Nanobody design against a UBP-type domain

The target is a UBP-type domain-containing protein from Actinomycetes.

Target sequence: MSECVHVAELPRPEPDPLSETCRECAADGTHPVQLRLCLACGHVGCCDSSVGRHATGHFRSTGHAVMRSFERGESWRWCFADGSIV

Starting nanobody, numbered sequentially along its chain: QVQLQESGGGLVQAGGSLRLSCAASRSDYEIVMWNWYRQPPGMQRELVATILDNGRIDYADSVKGRFTISRDRARNTVYLQMNSLKPEDTGVYYCNALIYYRGYRTPDSYWGQGTQVTVSS

The predicted pose of the binder on its target:
Amino acid sequence: MSECVHVAELPRPEPDPLSETCRECAADGTHPVQLRLCLACGHVGCCDSSVGRHATGHFRSTGHAVMRSFERGESWRWCFADGSIV
Amino acid sequence: QVQLQESGGGLVQAGGSLRLSCAASRSDYEIVMWNWYRQPPGMQRELVATILDNGRIDYADSVKGRFTISRDRARNTVYLQMNSLKPEDTGVYYCNALIYYRGYRTPDSYWGQGTQVTVSS
């Protein structure tokens, strides 16, 4: 199967997380429901069930299309551009 | 919010079979991926099997040929048929679903409470 073009452009190895939690949530005074890690740069944002939806916001502002779950024990990735699991 | 409920665990002799089920509560959402994970005693949770909405299926190497994942879309239910069970398959089995609500750009992850599988020698 062809790899998603956005996955093909990702750094190897995966970047270190820039923070332990969503810094935008801390700044906004909101609570992240689940965390996501940007695989292009290491940004840690909150999921769309969170008030801030900061992982989606990070995609919109940077174009970094691929993130993974940053929840312990989860191993899935998502491409915002393709709207799919990758 | 959605709730996932596993069933079908139990005690079985090596070489035996079990079928696990996991049902999602009905509501207006789309399940884009089902996963089965297991947590062996004293170890970290590990992925066992995946089925995506588009029909793609993946298995951990340790269970290939012995385990089969399947789903019933009408019942919002995923299954794990486990054949030729080994003591090493012992652990708590968790279902996990990625669920896509209207208005979201990405799915969220949901977990069941787990069901114990014990394989005796």

All structures and binding outcomes here are computed predictions, untested by experiment.

Problem: The binder's Ser109, in CDR3, hydrogen-bonds to the target's Glu74, bonds through its backbone to Gln34 and rests against Trp76. What is the expected affinity change for the S109H variant?

Solution: A large predicted decrease. His109 still bonds to Glu74 but loses Gln34 and Trp76, and the binder shifts on the target. The ring is probably too bulky for this spot.

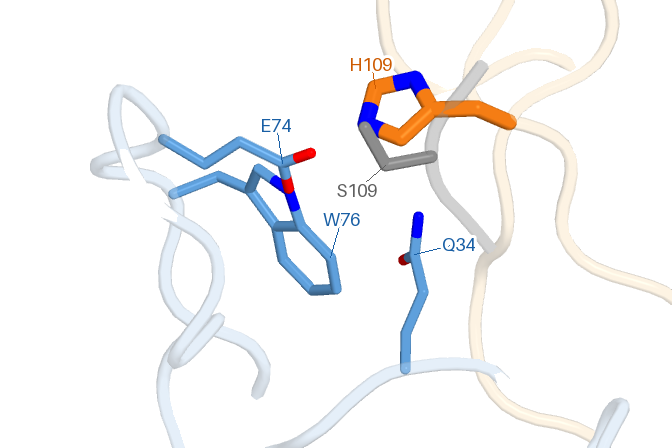
S109H near the target's Gln34, Glu74 and Trp76, with the old side chain gray, the new one orange and target residues blue. Each close-up shows one of several predicted models, with close polar atoms joined by dashes; some don't hold up in repeat predictions, and the text doesn't count them.

Problem: Pro107, in the binder's CDR3, lies against the target's Trp76 and Trp78. Characterise the predicted effect of P107N on binding.

Solution: Very unfavourable: modelled binding suffers badly. No reliable bound arrangement emerges, so the new contacts are unknown. Proline's rigid, nonpolar ring presumably suits the tryptophans better than a flexible, polar asparagine.

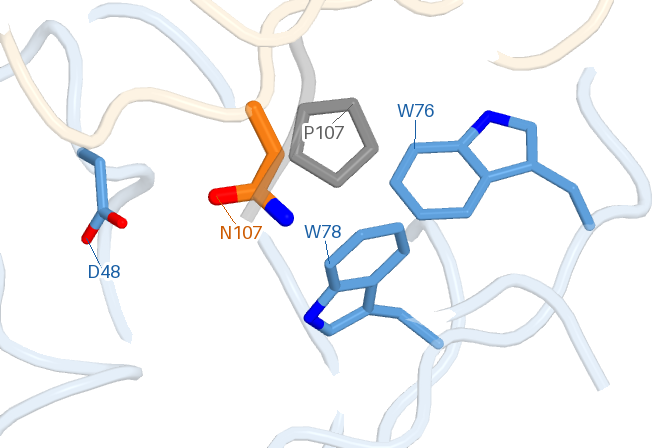
P107N with the target's Asp48, Trp76 and Trp78.

Problem: I'm planning to introduce S109D, replacing the binder serine that touches the target's Gln34, Glu74 and Trp76. What happens to predicted binding?

Solution: Predicted binding decreases. Asp109 bonds to Gln34 but places a negative charge beside Glu74, and the binder's Trp111 loses its hydrogen bond to that glutamate. Repulsion is the likely cause.

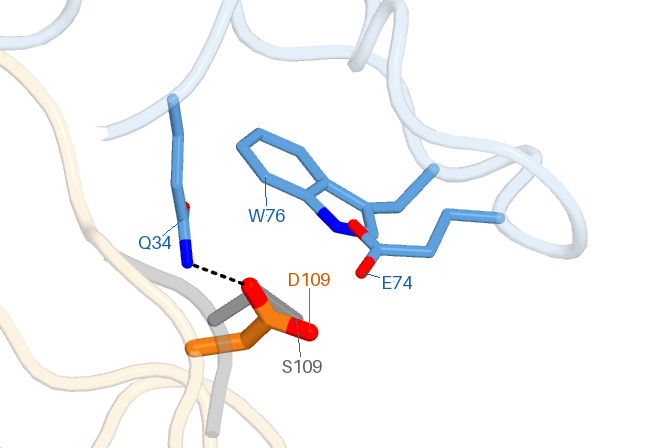
S109D with the target's Gln34, Glu74 and Trp76.

Problem: The binder's Tyr110, in CDR3, only grazes the target's Ser49. In the model, does Y110F tighten or loosen the complex?

Solution: Neither; the modelled complex is about as tight as before. Phe110 makes no lasting target contact, suggesting that the hydroxyl contributes little. The parent sequence stays.

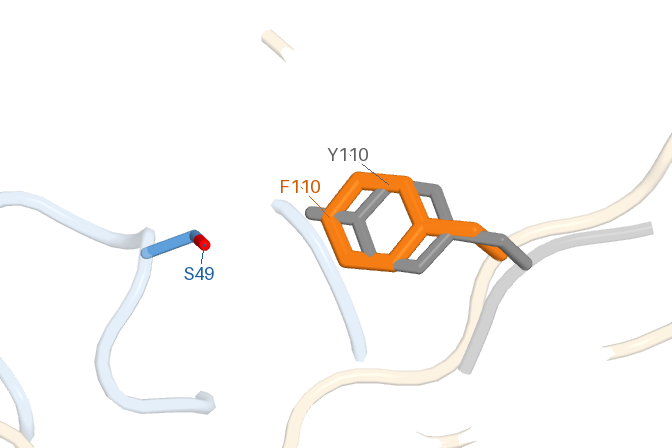
Y110F with the target's Ser49.

Problem: The binder's Tyr100, also in CDR3, brushes the target's Trp78. What is the expected affinity change for Y100L?

Solution: A predicted increase, and this variant becomes the parent sequence. Leu100 likewise only brushes Trp78. Elsewhere, the binder's Val32 gains contact with the target's Ile85, while Gly103 loses its bond to the target's Arg53 and Asp108 its salt bridge to the target's Arg36. These contacts do not clearly explain the gain; leucine may help the loop settle.

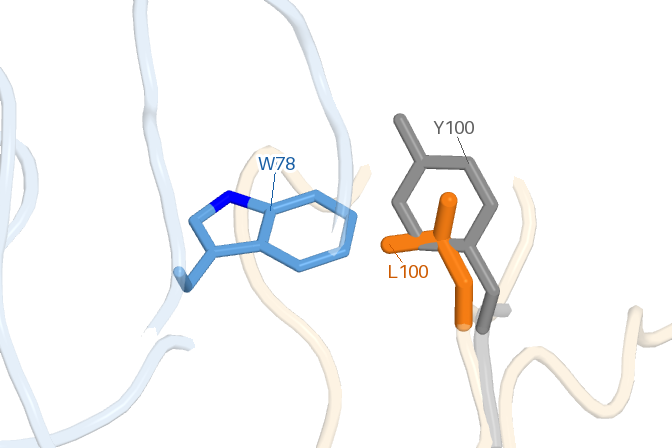
Y100L with the target's Trp78.

Problem: The binder's Arg105, in CDR3, bonds through its backbone to the target's Asp48 and Trp78. It also packs against Thr56 and Phe80, bonds to Phe80's backbone and sits near the like-charged Arg60. Characterise the predicted effect of R105Y.

Solution: Neutral: modelled binding is essentially unaltered, and the change is not kept. Tyr105 retains the Asp48 and Trp78 bonds and the packing, and hydrogen-bonds to Arg60. Removing the charge clash may merely offset losing the bond to Phe80.

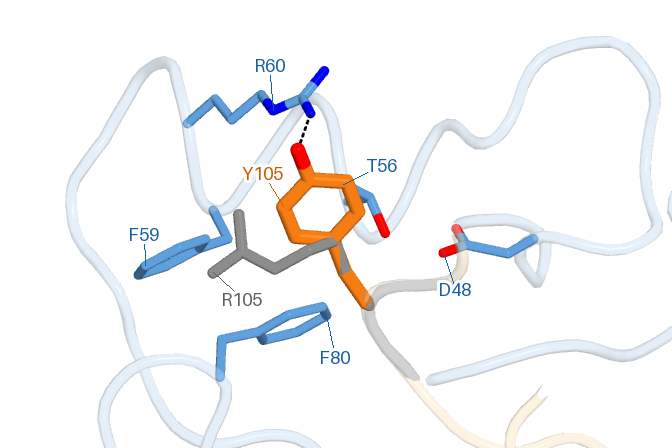
R105Y with the target's Asp48, Thr56, Phe59, Arg60 and Phe80.

Problem: I'm planning to introduce L100I, where the binder's leucine lightly touches the target's Trp78. What happens to predicted binding?

Solution: Predicted binding decreases. Ile100 packs more fully against Trp78, but the binder's Tyr104 loses its hydrogen bond to the target's Ser49. Isoleucine branches next to the backbone, which may strain the loop.

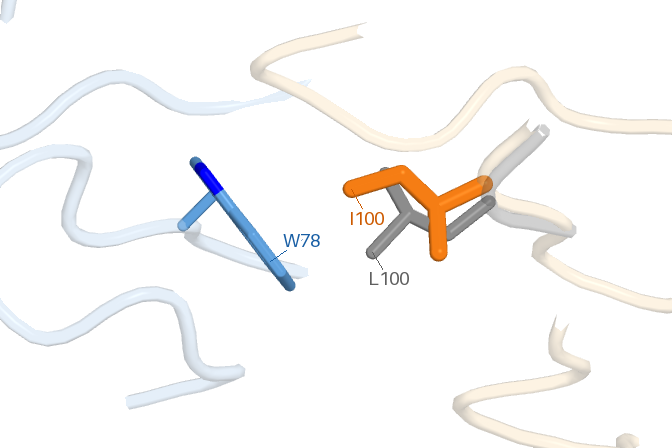
L100I with the target's Trp78.

Problem: In the current parent sequence, Ser109 bonds to the target's Gln34 and Glu74. In the model, does S109Y tighten or loosen the complex?

Solution: It loosens the modelled complex greatly. Tyr109 leans on Glu74 and Trp76 but makes neither hydrogen bond, and the binder's Trp111 loses hold of Glu74. As with histidine, a large ring seems to crowd out the polar contacts.

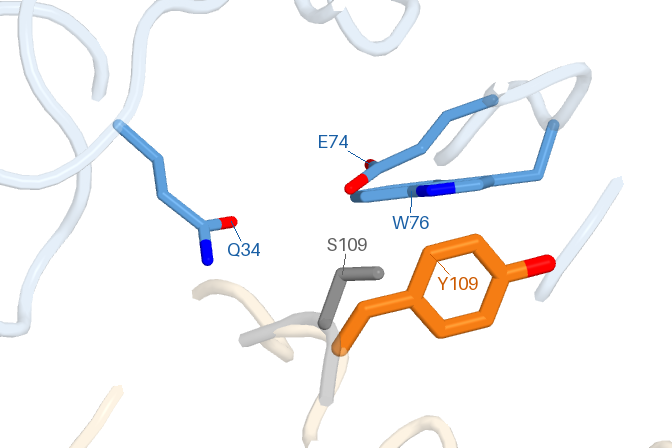
S109Y with the target's Gln34, Glu74 and Trp76.

Problem: The binder's Met33, in CDR1, packs against the target's Trp76 and Ile85. What is the expected affinity change for M33R?

Solution: A predicted decrease. Arg33 only skims Ser75, Trp76 and Ile85, and the binder's Leu52 also loses contact with Ile85. A charged group probably fits poorly in this hydrophobic patch.

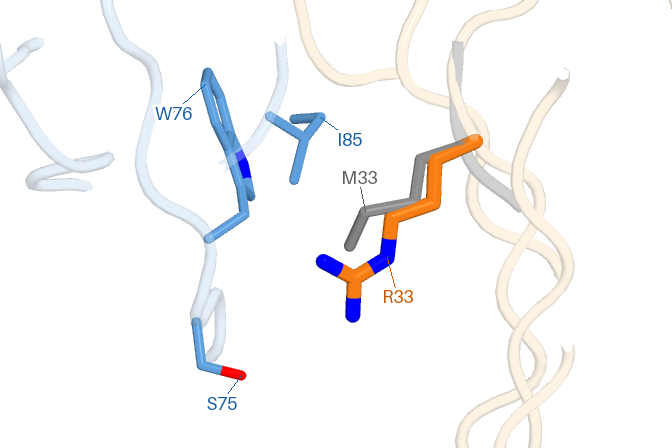
M33R with the target's Ser75, Trp76 and Ile85.

Problem: The binder's Leu100 sits at the fringe of the target's Trp78. Characterise the predicted effect of L100F.

Solution: Unfavourable: modelled binding suffers. Phe100 finds no stable target contact, and the binder's Val32 comes off the target's Ile85. Since leucine also outdoes tyrosine and isoleucine, shape seems to matter here more than hydrophobicity alone.

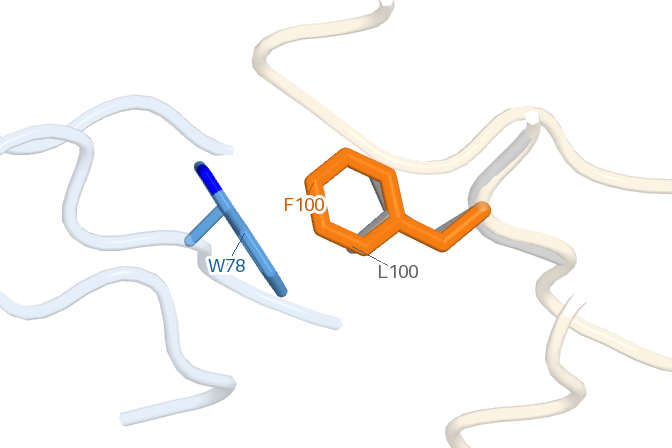
L100F with the target's Trp78.

Problem: I'm planning to introduce G103R in CDR3, where the binder's glycine has only a faint contact with the target's Arg53. What happens to predicted binding?

Solution: Predicted binding stays put, and so does the parent sequence. Arg103 is just as loosely in touch with Arg53, so its side chain probably points into solvent.

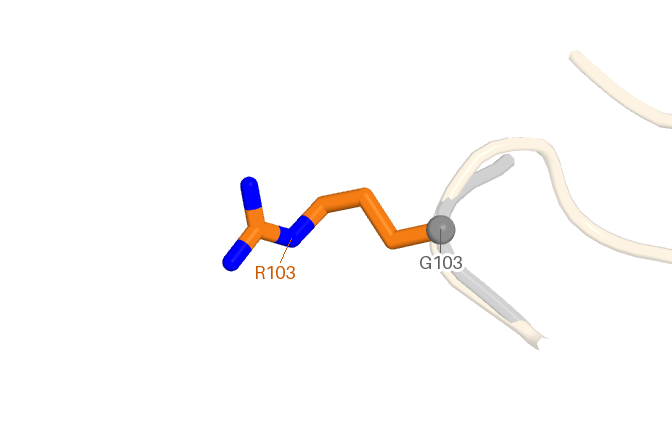
G103R, with no target residue near enough to be drawn.

Problem: The binder's Thr106, in CDR3, packs against the target's Asp48, Met67 and Phe80. In the model, does T106S tighten or loosen the complex?

Solution: It tightens the modelled complex, and joins Y100L in the parent sequence. Ser106 nestles against Trp78 and Phe80, and the binder's Asp108 regains its salt bridge to the target's Arg36. Dropping a methyl group may let the loop seat better in a confined space.

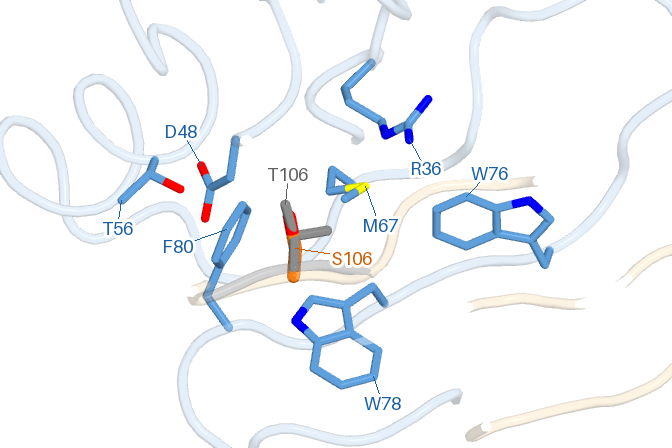
T106S with the target's Arg36, Asp48, Thr56, Met67, Trp76, Trp78 and Phe80.

Problem: The binder's Ser106 now lies against the target's Trp78 and Phe80. What is the expected affinity change for S106R?

Solution: A large predicted decrease. The model cannot place this variant on the target with confidence. A long, charged side chain likely has no room where serine already does better than threonine.

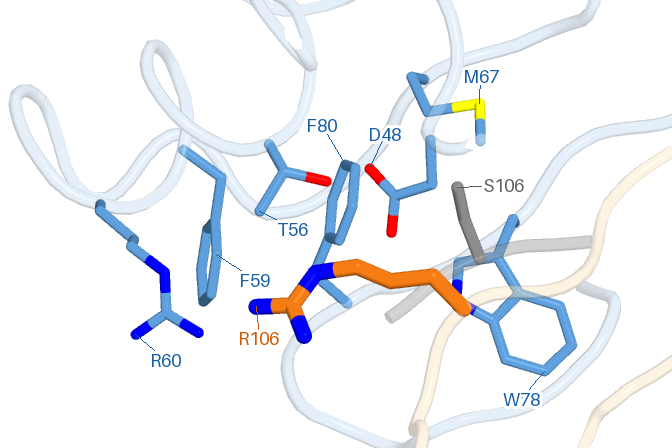
S106R with the target's Asp48, Thr56, Phe59, Arg60, Met67, Trp78 and Phe80.

Problem: With Ser106 beside it, the binder's Arg105 still bonds through its backbone to the target's Asp48 and Trp78, packs against Thr56 and Phe80, and sits near Arg60. Characterise the predicted effect of R105Y in this setting.

Solution: Neutral again: modelled binding hardly moves, and arginine stays. Tyr105 keeps the backbone bonds and packing and adds a hydrogen bond to Arg60. The contacts that both residues share probably matter more than the charge.

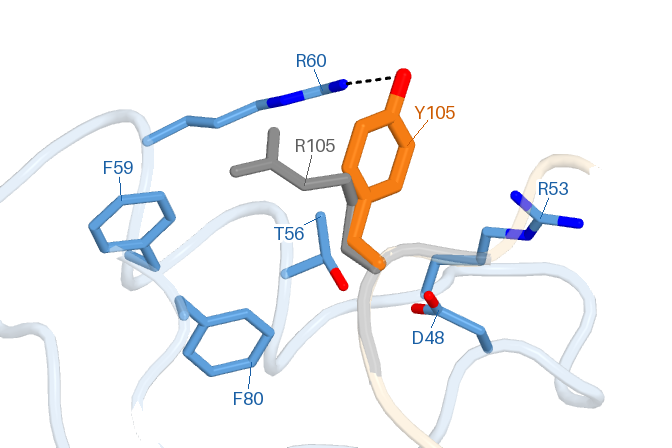
R105Y with the target's Asp48, Arg53, Thr56, Phe59, Arg60 and Phe80.

Problem: I'm planning to introduce D108T in CDR3, where the binder's aspartate forms a salt bridge with the target's Arg36 and a hydrogen bond with Ser49. What happens to predicted binding?

Solution: Predicted binding increases, and the change enters the parent sequence. Thr108 keeps the Ser49 bond but gives up the salt bridge. The binder's Ser106 gains a backbone bond to the target's Asp48, while Tyr104 loses its bond to Ser49. A neutral hydroxyl may be easier to bury than a carboxylate, especially near the acidic Asp48.

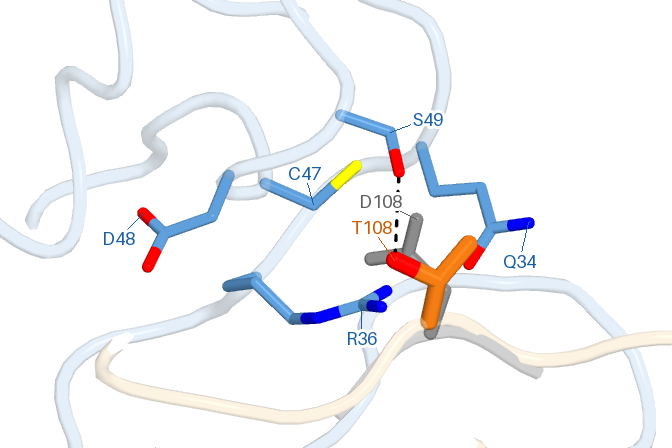
D108T with the target's Gln34, Arg36, Cys47, Asp48 and Ser49.

Problem: The binder's Tyr110 still makes only glancing contact with the target's Ser49. In the model, does Y110R tighten or loosen the complex?

Solution: Neither; the modelled complex holds about as well, and tyrosine stays. Like phenylalanine, Arg110 has no persistent target contact, so this position appears peripheral.

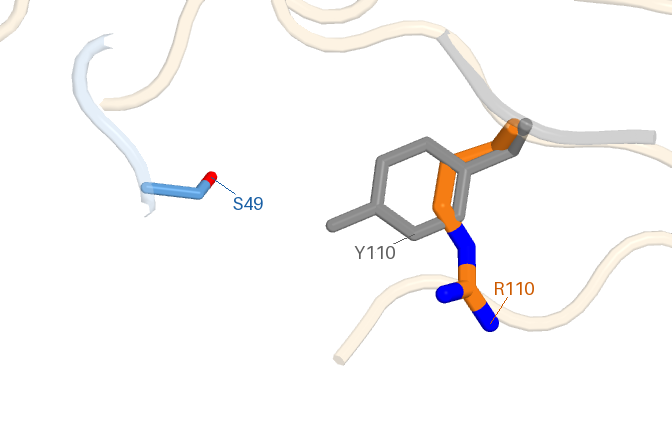
Y110R with the target's Ser49.

Problem: The binder's Pro107 packs against the target's Trp76 and Trp78, and now bonds through its backbone to Arg36. What is the expected affinity change for P107G?

Solution: A large predicted decrease. Gly107 keeps the Arg36 bond but loses both tryptophans, and the binder's Ser106 loses its backbone bond to the target's Asp48. Proline probably supplies both packing and loop stiffness, which neither glycine nor asparagine replaces.

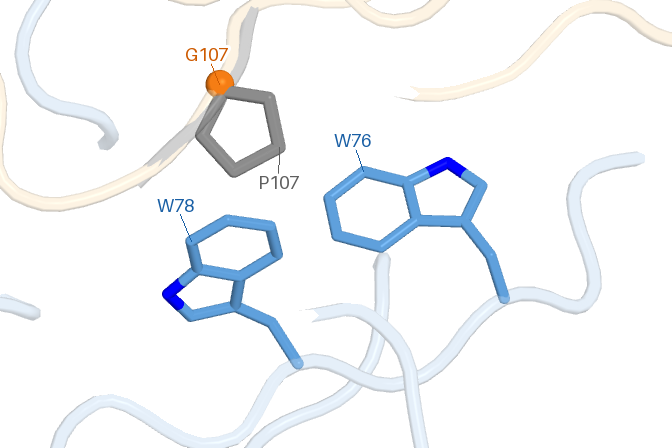
P107G with the target's Trp76 and Trp78.

The best design overall carries Y100L+T106S+D108T. It is predicted to bind far better than the starting nanobody, with a confidently modelled interface.

Final sequence: QVQLQESGGGLVQAGGSLRLSCAASRSDYEIVMWNWYRQPPGMQRELVATILDNGRIDYADSVKGRFTISRDRARNTVYLQMNSLKPEDTGVYYCNALILYRGYRSPTSYWGQGTQVTVSS

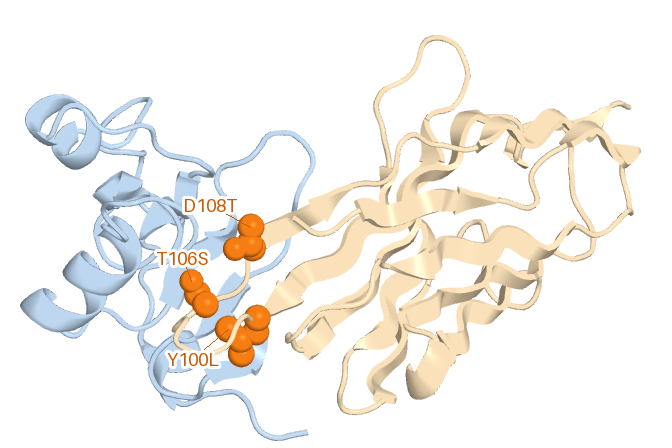
The whole final complex, with the target pale blue, the binder pale orange and the side chains that differ from the start as orange spheres.

The predictions favor a binder whose CDR3 fits closely against the target's Trp76, Trp78 and Phe80, with backbone bonds from binder residues 105 to 107 reaching the target's Asp48, Trp78 and Arg36. In that loop, they favor a small serine at 106, proline at 107, a neutral threonine at 108 for the target's Ser49, and serine at 109, which shares the target's Glu74 with the binder's Trp111. Leucine is the best residue tried at 100, though it scarcely touches the target. A hydrophobic group of binder residues, Val32, Met33, Leu52 and Leu98, covers the target's Trp76 and Ile85.

Binder position 105 accepts arginine or tyrosine, and 103 and 110 tolerate the changes tried. The predictions argue against rings or a negative charge at 109, arginine at 33 or 106, aromatics or isoleucine at 100, and giving up Pro107.